# Mutations in an antibody Fv against a Phenylobacterium glutaredoxin

Target, glutaredoxin from Phenylobacterium sp.: MLVDFILLCEGMLDKMGEKMKVEIYSIPNCAACKKAKALAENKGHNVDYKVLGVDFTHLEMAKKFPKAVSVPQIVVDGEHIGGYVELEKLLK

Starting antibody Fv: VH: QVQLKQSGPGLVQPSQSLSITCTVSGFSLTNNEVHWVRQSPGKGLEWLGLILFGGRTYYSPAFISRLSISEDNSKSQVFFKMNSLQADDTAIYFCARVSSGGLGGAMDYWGQGTSVTVSS VL: DIVMTQSQKFMSTTVGDRVSITCKASQNGDFLVAWYQQKPGQSPKLLIYSDSRRYTGVPDRFTGSGSGTDFTLTISNMQSEDLADYFCQQVDDKYRYTFGGGTKLEIK

Folding the sequences together gives this model.
């Protein structure tokens, strides 16, 4: 009865999925950027895939990610988490 | 080792076109930007334009009507063409790399420059 | 366009001095500042990017500072190899980049 209710809630959460907004700051022809996009999409998240020179600039990159030296840079539900390795850990 | 090597003619007649090839090594045009800048005694350094990965270009408004930048990624080459040269286009023309993932859009490696004289 | 003005075209200095080169933007706005060194017959070399970040291999005697419209490149303990032309550059979000007119450091 209590155990059945807990299992039902877990099943409903799994079915509804915890959709997160995943923003990926990228460039074309970036393997890690493409892997990040595929990982987030395969897990059912909302992906906003941003491309330097099209969707954002060097100015925006420097202001949002002052310590970054590479792409991808990934923001999940408004929180900067790092790159592909950090996303993989978060979504596994 | 990152290098940008420039070629092209140094003497151009008025109203003719300037063509410069920037051959890059030690980095990929698919992951980096190439910008063009000229330097003259009267005007100093002037930004002319750039080419992004995938061939998207941005040009300075002052040059957009007569400037064309293109690339051949298989040859690691960027091509600069400027039409209708006049005497005040006499300058040293540079190509320069901008890293896509950092450095705030600053130009970290420069070609050796192409000295261009527009003679009457 | 944002005009970058380096009001001192020439500055006289001596080895060991602290030198400050200024660069003023014509308007307040969203942009980054880079600084370049250029010696005669050479291409410019990057010193400072994103206002105050030192490029790899640049000696720590080079410091970038400033905000708003007023930016400064400072050379502490000036060395003879630092005699060169210095240029600021703004990097905006509209691809309308502009350079300062340059400042030449000379031995006094």
């Amino acid at each position: 009865m209590l155990v059945d209710f807990i299992l039902l809630c877990e099943g409903m959460l799994d079915k509804m999925g915890e959709k997160m907004k995943v923003e990926i700051y990228s460039i074309p022809n970036c393997a890690a950027c493409k892997k990040a996009k595929a990982l987030a999409e395969n897990k059912g998240h909302n992906v906003d895939y941003k491309v330097l020179g099209v969707d954002f600039t060097h100015l925006e990159m420097a202001k949002k990610f002052p310590k970054a030296v590479s792409v991808p840079q990934i923001v999940v539900d408004g929180e900067h988490i790092g790159g592909y390795v950090e996303l993989e850990k978060l979504l596994k | 080792q990152v290098q940008l090597k420039q070629s092209g003619p140094g003497l151009v007649q008025p109203s003719q076109s300037l063509s410069i090839t920037c051959t890059v090594s030690g980095f990929s045009l698919t992951n980096n930007e190439v910008h063009w800048v000229r330097q003259s005694p009267g005007k100093g350094l002037e930004w002319l334009g750039l080419i992004l990965f995938g061939g998207r270009t941005y040009y300075s408004p002052a040059f957009i009507s007569r400037l064309s930048i293109s690339e051949d990624n298989s040859k690691s080459q960027v091509f600069f063409k400027m039409n209708s040269l006049q005497a005040d286009d006499t300058a040293i023309y540079f190509c320069a790399r901008v890293s896509s993932g950092g450095l705030g859009g600053a130009m970290d490696y420069w070609g050796q420059g192409t000295s261009v004289t527009v003679s009457s | 366009d944002i005009v970058m003005t380096q009001s001192q075209k020439f500055m006289s200095t001596t080895v060991g001095d602290r030198v400050s080169i200024t660069c003023k933007a014509s308007q307040n706005g969203d942009f980054l500042v880079a600084w370049y060194q250029q010696k005669p017959g050479q291409s410019p070399k990057l010193l400072i990017y994103s206002d105050s970040r030192r490029y790899t291999g640049v000696p720590d005697r080079f410091t970038g500072s400033g905000s708003g419209t007023d930016f400064t490149l400072t050379i502490s303990n000036m060395q003879s190899e630092d005699l060169a032309d210095y240029f600021c550059q703004q990097v905006d979000d509209k691809y309308r980049y502009t350079f300062g007119g340059g400042t030449k450091l000379e031995i006094k």

The target site comprises the loop residues Ile27 to Asn29, Leu52 to Val54, Phe56, Thr57, Pro66 and Ala68 to Val71, and the helical residues His58, Leu59 and Met61 to Lys63. Binder residues are labelled heavy or light and numbered sequentially along each chain. Each design mutates the template, the best binder so far. All structures and outcomes are computed rather than measured, and real binding may differ.

## 1. Light Asp93 and light Tyr95

With light Asp93 to His and light Tyr95 to Met, predicted binding weakens. In the template's CDR-L3, Asp93 rests against target Thr57 and Leu59, while Tyr95 grazes target Gly53. The mutations remove a negative charge and a phenol ring, but the variant cannot be placed reliably, so its contacts offer no explanation.

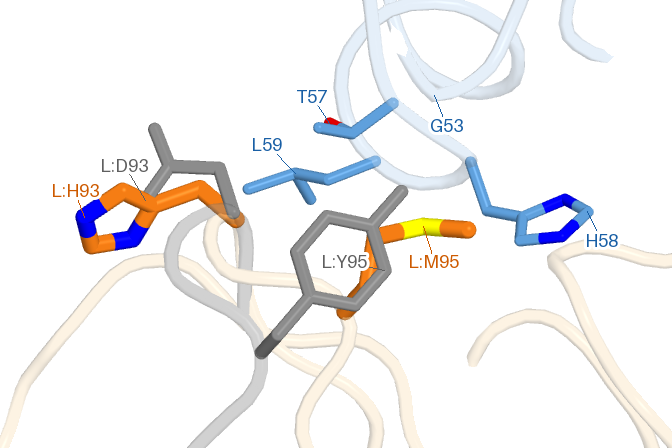
Light Asp93 to His and Tyr95 to Met near target Gly53, Thr57, His58 and Leu59, with old side chains gray, new ones orange and target residues blue. Throughout, dashed lines are the polar contacts of just the one model drawn; the description keeps to bonds found in a majority of the models.

## 2. Light Ser50 and light Asp93

With light Ser50 to Gly and light Asp93 to Thr, the binder is predicted to hold the target far less firmly. Ser50, in CDR-L2, makes only slight contact with target Ala62. Threonine puts a neutral, branched side chain where aspartate meets target Thr57 and Leu59. The new pose is uncertain, and either mutation could be responsible.

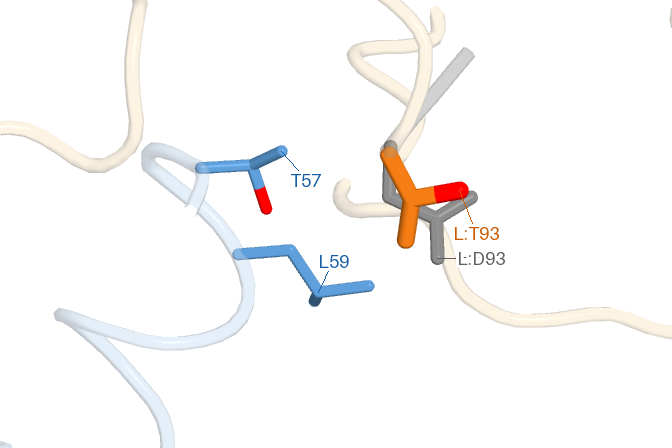
Light Asp93 to Thr beside target Thr57 and Leu59.

## 3. Heavy Glu33 and light Asp30

With heavy Glu33 to Gln and light Asp30 to Ala, the computed verdict on binding is much worse. Glu33, in CDR-H1, lies against target His58 and hydrogen-bonds to it. Asp30, in CDR-L1, forms a salt bridge with target Lys63. No dependable pose emerges, but removing both charges plausibly undermines these polar anchors.

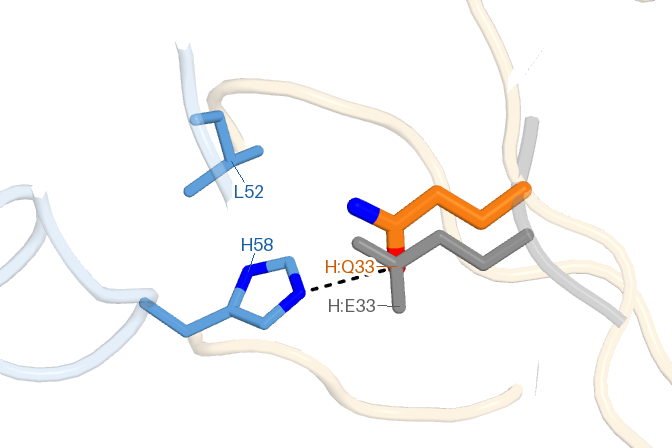
Heavy Glu33 to Gln near target Leu52 and His58.

## 4. Heavy Phe53 and heavy Tyr58

With heavy Phe53 to Gly and heavy Tyr58 to Trp, both in CDR-H2, the modelled binder grips the target worse. The Phe53 ring covers target Ile27, Pro28 and Leu52, whereas glycine only brushes Pro28 and Asn29. Tryptophan loses the hydrogen bond from Tyr58 to the target Gly53 backbone.

Heavy Arg56 now bonds to that backbone and the light chain gains packing, but heavy Glu33 and Val98 lose theirs against target His58. The gains apparently fall short of the losses.

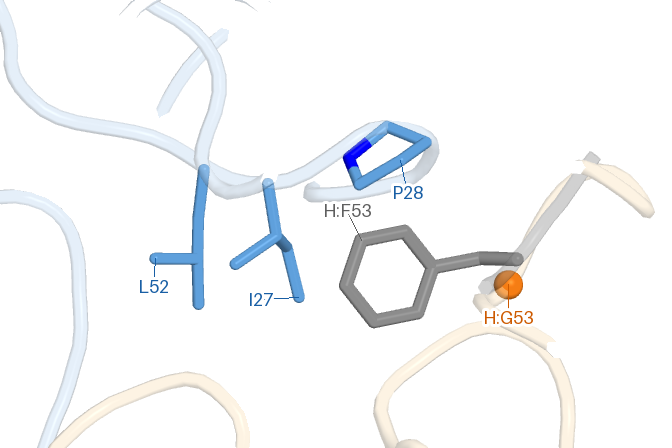
Heavy Phe53 to Gly beside target Ile27, Pro28 and Leu52.

## 5. Light Phe31 and light Asp93

Light Phe31 to Leu with light Asp93 to Leu likely makes a looser binder than the template. Phe31, in CDR-L1, skims target Leu59, which Asp93 also contacts. Leucines might seem suitable neighbours for that nonpolar residue, but the variant has no reliable placement and the cause remains unclear.

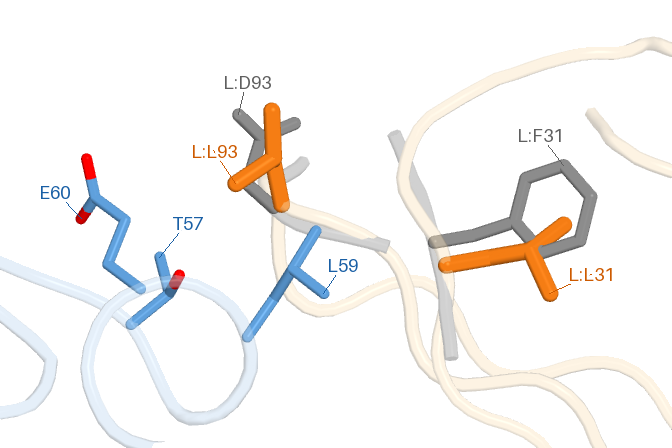
Light Asp93 to Leu and Phe31 to Leu near target Thr57, Leu59 and Glu60.

## 6. Heavy Arg56 and heavy Gly101

With heavy Arg56 to Val and heavy Gly101 to Tyr, predicted binding holds steady. In CDR-H3, position 101 trades a backbone hydrogen bond with target Ser70 for packing against target Ile27 and Val71. In CDR-H2, the short valine hardly reaches target Val54, which arginine contacts, and heavy Phe53 loses target Ile27. Gains and losses may cancel, and the template is retained.

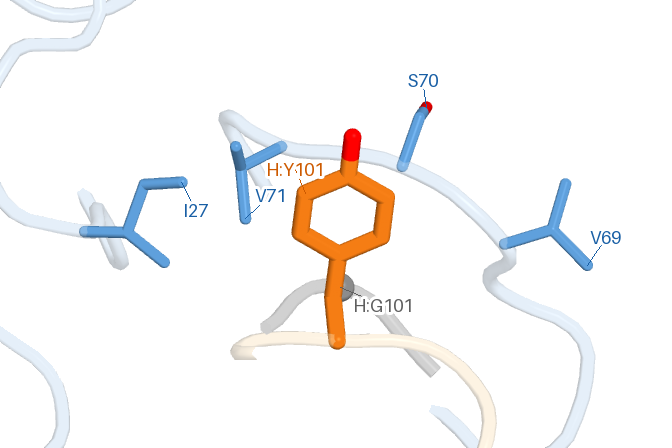
Heavy Gly101 to Tyr among target Ile27, Val69, Ser70 and Val71.

## 7. Heavy Glu33 and heavy Gly102

With heavy Glu33 to Tyr and heavy Gly102 to Ala, the binder is expected to hold the target much less firmly. Gly102, in CDR-H3, lightly contacts target His58, Ala68 and Val69. The variant's pose is unresolved, but as in design 3, losing the carboxylate that bonds to His58 is a plausible cause.

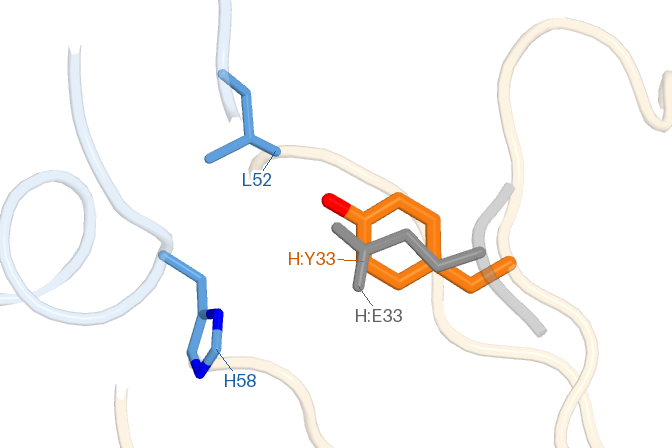
Heavy Glu33 to Tyr near target Leu52 and His58.

## 8. Heavy Leu52 and light Asp93

For heavy Leu52 to Ile and light Asp93 to Tyr, the predicted binding verdict is far worse. Isoleucine moves the branch point of a CDR-H2 side chain that sits against target Gly53. Tyrosine adds considerable bulk beside target Thr57 and Leu59. Without a trustworthy pose, the two effects cannot be separated.

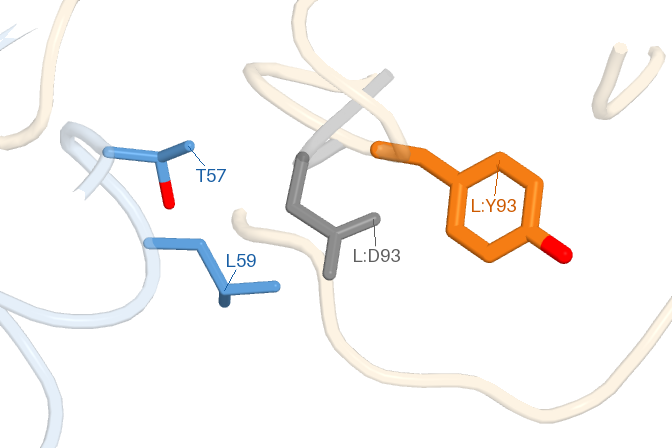
Light Asp93 to Tyr near target Thr57 and Leu59, with the variant laid onto the earlier design's pose.

## 9. Heavy Gly105 and light Asp93

With heavy Gly105 to Tyr and light Asp93 to Glu, the binder is predicted to grip the target worse. Tyrosine presses against target His58, which the CDR-H3 glycine only grazes. Glutamate keeps the charge but exchanges packing against target Thr57 and Leu59 for faint contact with His58 and Leu59.

The pose shifts. CDR-H3 gains hydrogen bonds to the backbone of target Ala68 and Val69, but heavy Glu33 loses its bond and packing with His58, and heavy Leu52 leaves target Gly53. The added ring may displace Glu33 from its partner.

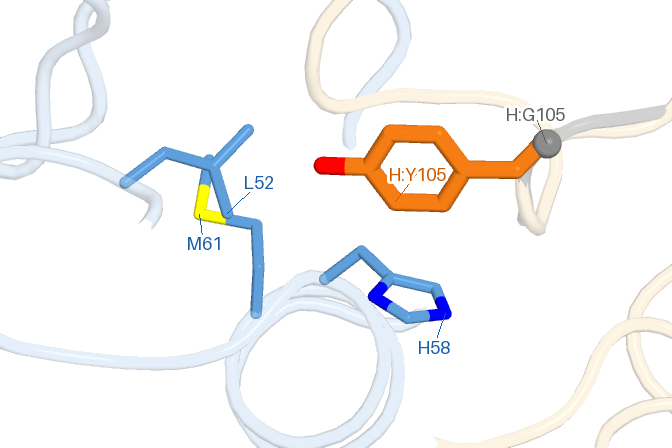
Heavy Gly105 to Tyr near target Leu52, His58 and Met61, with the old binder laid onto the new pose.

## 10. Heavy Asn31 and heavy Gly101

Heavy Asn31 to Leu with heavy Gly101 to Val likely makes a tighter binder. Valine gives up the backbone bond to target Ser70 and nestles against target Val69, Ser70 and Val71, a largely nonpolar stretch that may suit a compact hydrophobic group. Position 31, in CDR-H1, stays peripheral, its slight contact with target Ile27 to Asn29 narrowing to Ile27. Heavy Phe53 trades Ile27 for Asn29.

The contacts point to valine, although it is not tested alone. Both mutations enter the template.

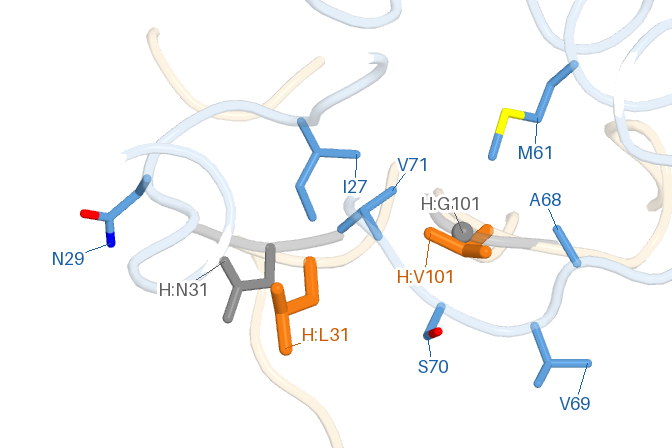
Heavy Gly101 to Val and Asn31 to Leu near target Ile27, Asn29 and Ala68 to Val71.

## 11. Heavy Glu33 and heavy Ser99

With heavy Glu33 to Gln and heavy Ser99 to His, computed binding weakens sharply. Glutamine loses the hydrogen bond to target His58 and retains only marginal contact. Histidine, in CDR-H3, brushes His58 as serine does and just reaches target Val69. Heavy Arg56, Val98 and Val101 lose packing against target Val54, His58 and Val71, respectively.

Glutamine is close to glutamate in shape, which suggests that the charge matters, though the bulkier histidine may contribute.

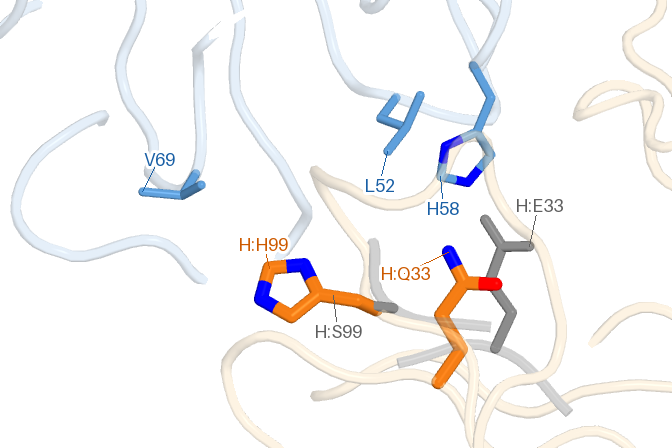
Heavy Glu33 to Gln and Ser99 to His near target Leu52, His58 and Val69.

## 12. Heavy Phe53 and light Arg53

With heavy Phe53 to Trp and light Arg53 to Trp, the modelled binder holds the target less firmly. The heavy tryptophan leaves target Asn29 for Pro28, Val51 and Val54, and bonds to the target Leu52 backbone. The light tryptophan, in CDR-L2, lies against target Lys67 but forfeits arginine's hydrogen bond to the target Pro66 backbone.

Heavy Arg56 also loses target Val54, and light Asp93 loses target Thr57. The larger rings seem not to repay the contacts given up.

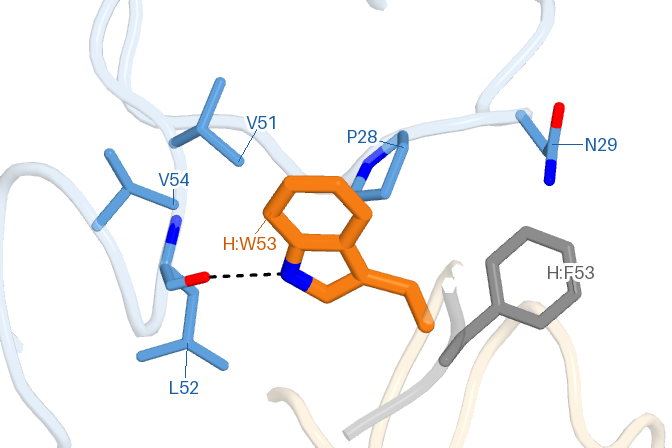
Heavy Phe53 to Trp among target Pro28, Asn29, Val51, Leu52 and Val54.

## 13. Heavy Leu52 and heavy Ser99

With heavy Leu52 to Phe and heavy Ser99 to Asn, the predicted binding verdict improves. Phenylalanine keeps leucine's contact with target Gly53 and extends to target Pro28 and Leu52, while asparagine, like serine, only skims target His58. A flat ring bridging two target loops is the likelier source of the gain. Both mutations are carried forward.

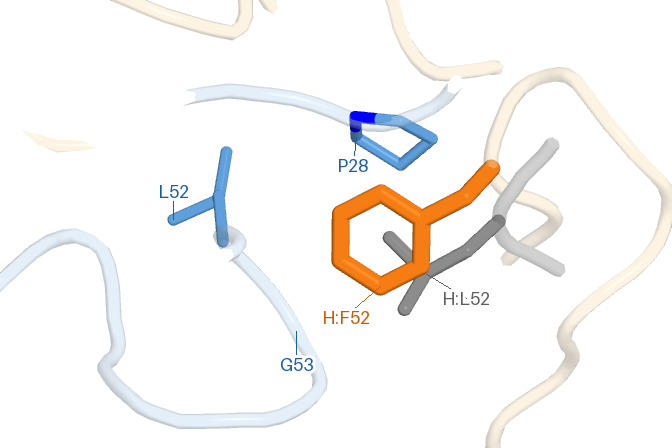
Heavy Leu52 to Phe beside target Pro28, Leu52 and Gly53.

## 14. Heavy Val101 and heavy Gly104

With heavy Val101 to Arg and heavy Gly104 to Ser, the binder is expected to grip the target far worse. Valine now spans target Ala68 to Val71, but arginine keeps only Ser70 and Val71. Serine adds slight contact with target Ala62 to glycine's with His58. Heavy Leu31 and light Tyr95 gain packing against target Ile27 and Gly53, respectively.

A long, charged side chain may fit this nonpolar stretch poorly, and replacing Gly104 could also strain CDR-H3.

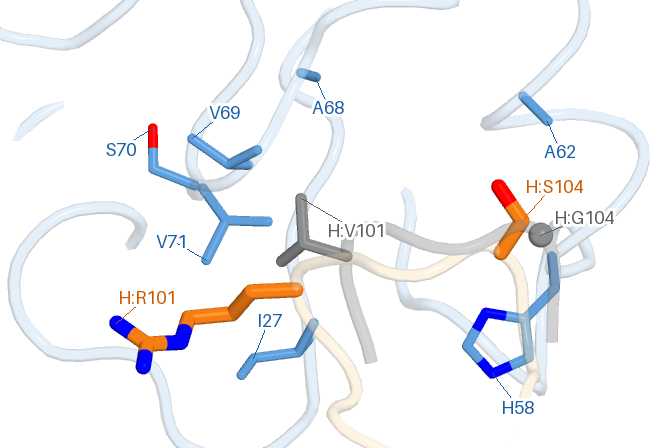
Heavy Val101 to Arg and Gly104 to Ser near target Ile27, His58, Ala62 and Ala68 to Val71.

## 15. Heavy Arg56 and heavy Gly102

Heavy Arg56 to Leu with heavy Gly102 to Ser likely makes a tighter binder than the template. Position 56 moves from target Val54 to Gly53, where heavy Tyr58 and light Tyr95 now also pack. Heavy Phe53 gains a backbone hydrogen bond to target Asn29, while light Asp93 loses target Leu59. Serine, like glycine, only grazes target Ala68.

Leucine, longer than the valine of design 6, may help enclose the exposed backbone of target Gly53. Both mutations are kept.

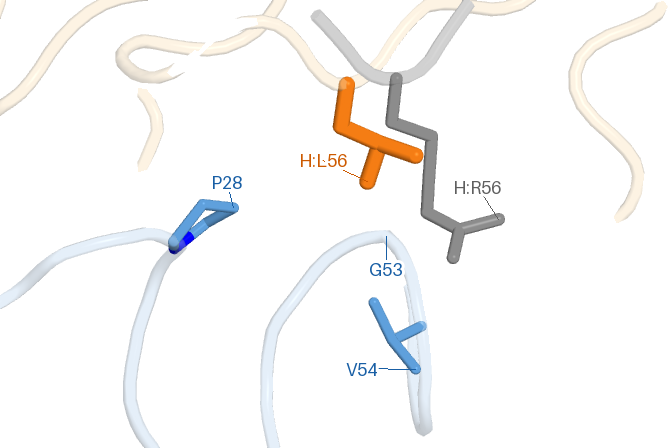
Heavy Arg56 to Leu near target Pro28, Gly53 and Val54.

## The final design

The best design overall is design 15: VH: QVQLKQSGPGLVQPSQSLSITCTVSGFSLTLNEVHWVRQSPGKGLEWLGLIFFGGLTYYSPAFISRLSISEDNSKSQVFFKMNSLQADDTAIYFCARVNSVSLGGAMDYWGQGTSVTVSS VL: DIVMTQSQKFMSTTVGDRVSITCKASQNGDFLVAWYQQKPGQSPKLLIYSDSRRYTGVPDRFTGSGSGTDFTLTISNMQSEDLADYFCQQVDDKYRYTFGGGTKLEIK

It carries heavy Leu31, Phe52, Leu56, Asn99, Val101 and Ser102, with the light chain unchanged. Its interface is modelled with confidence, and its predicted binding is far better than that of the starting antibody.

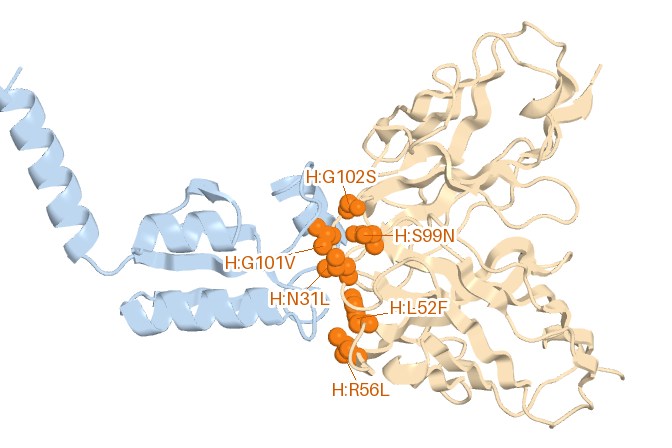
The final complex, with the target pale blue, the binder pale orange and side chains that differ from the start as orange spheres.

## What the target wants from a binder

Because the mutations come in pairs, preferences at single positions are inferences. The predictions favor a carboxylate at heavy 33 for target His58, and a compact hydrophobic residue at heavy 101 for target Ala68 to Val71. Around target Pro28, Asn29, Leu52 and Gly53, they favor aromatic and aliphatic cover from heavy Phe52, Phe53, Leu56 and Tyr58, with the tyrosine also bonding to the Gly53 backbone.

In the light chain, they favor retaining Asp30 for target Lys63, Arg53 for the target Pro66 backbone, and Asp93 beside target Thr57. Every design that replaces heavy Glu33, heavy Phe53 or light Asp93 has weaker predicted binding. The predictions also argue against arginine at heavy 101, a bulky ring at heavy 105, and added packing that costs the hydrogen bond to target His58.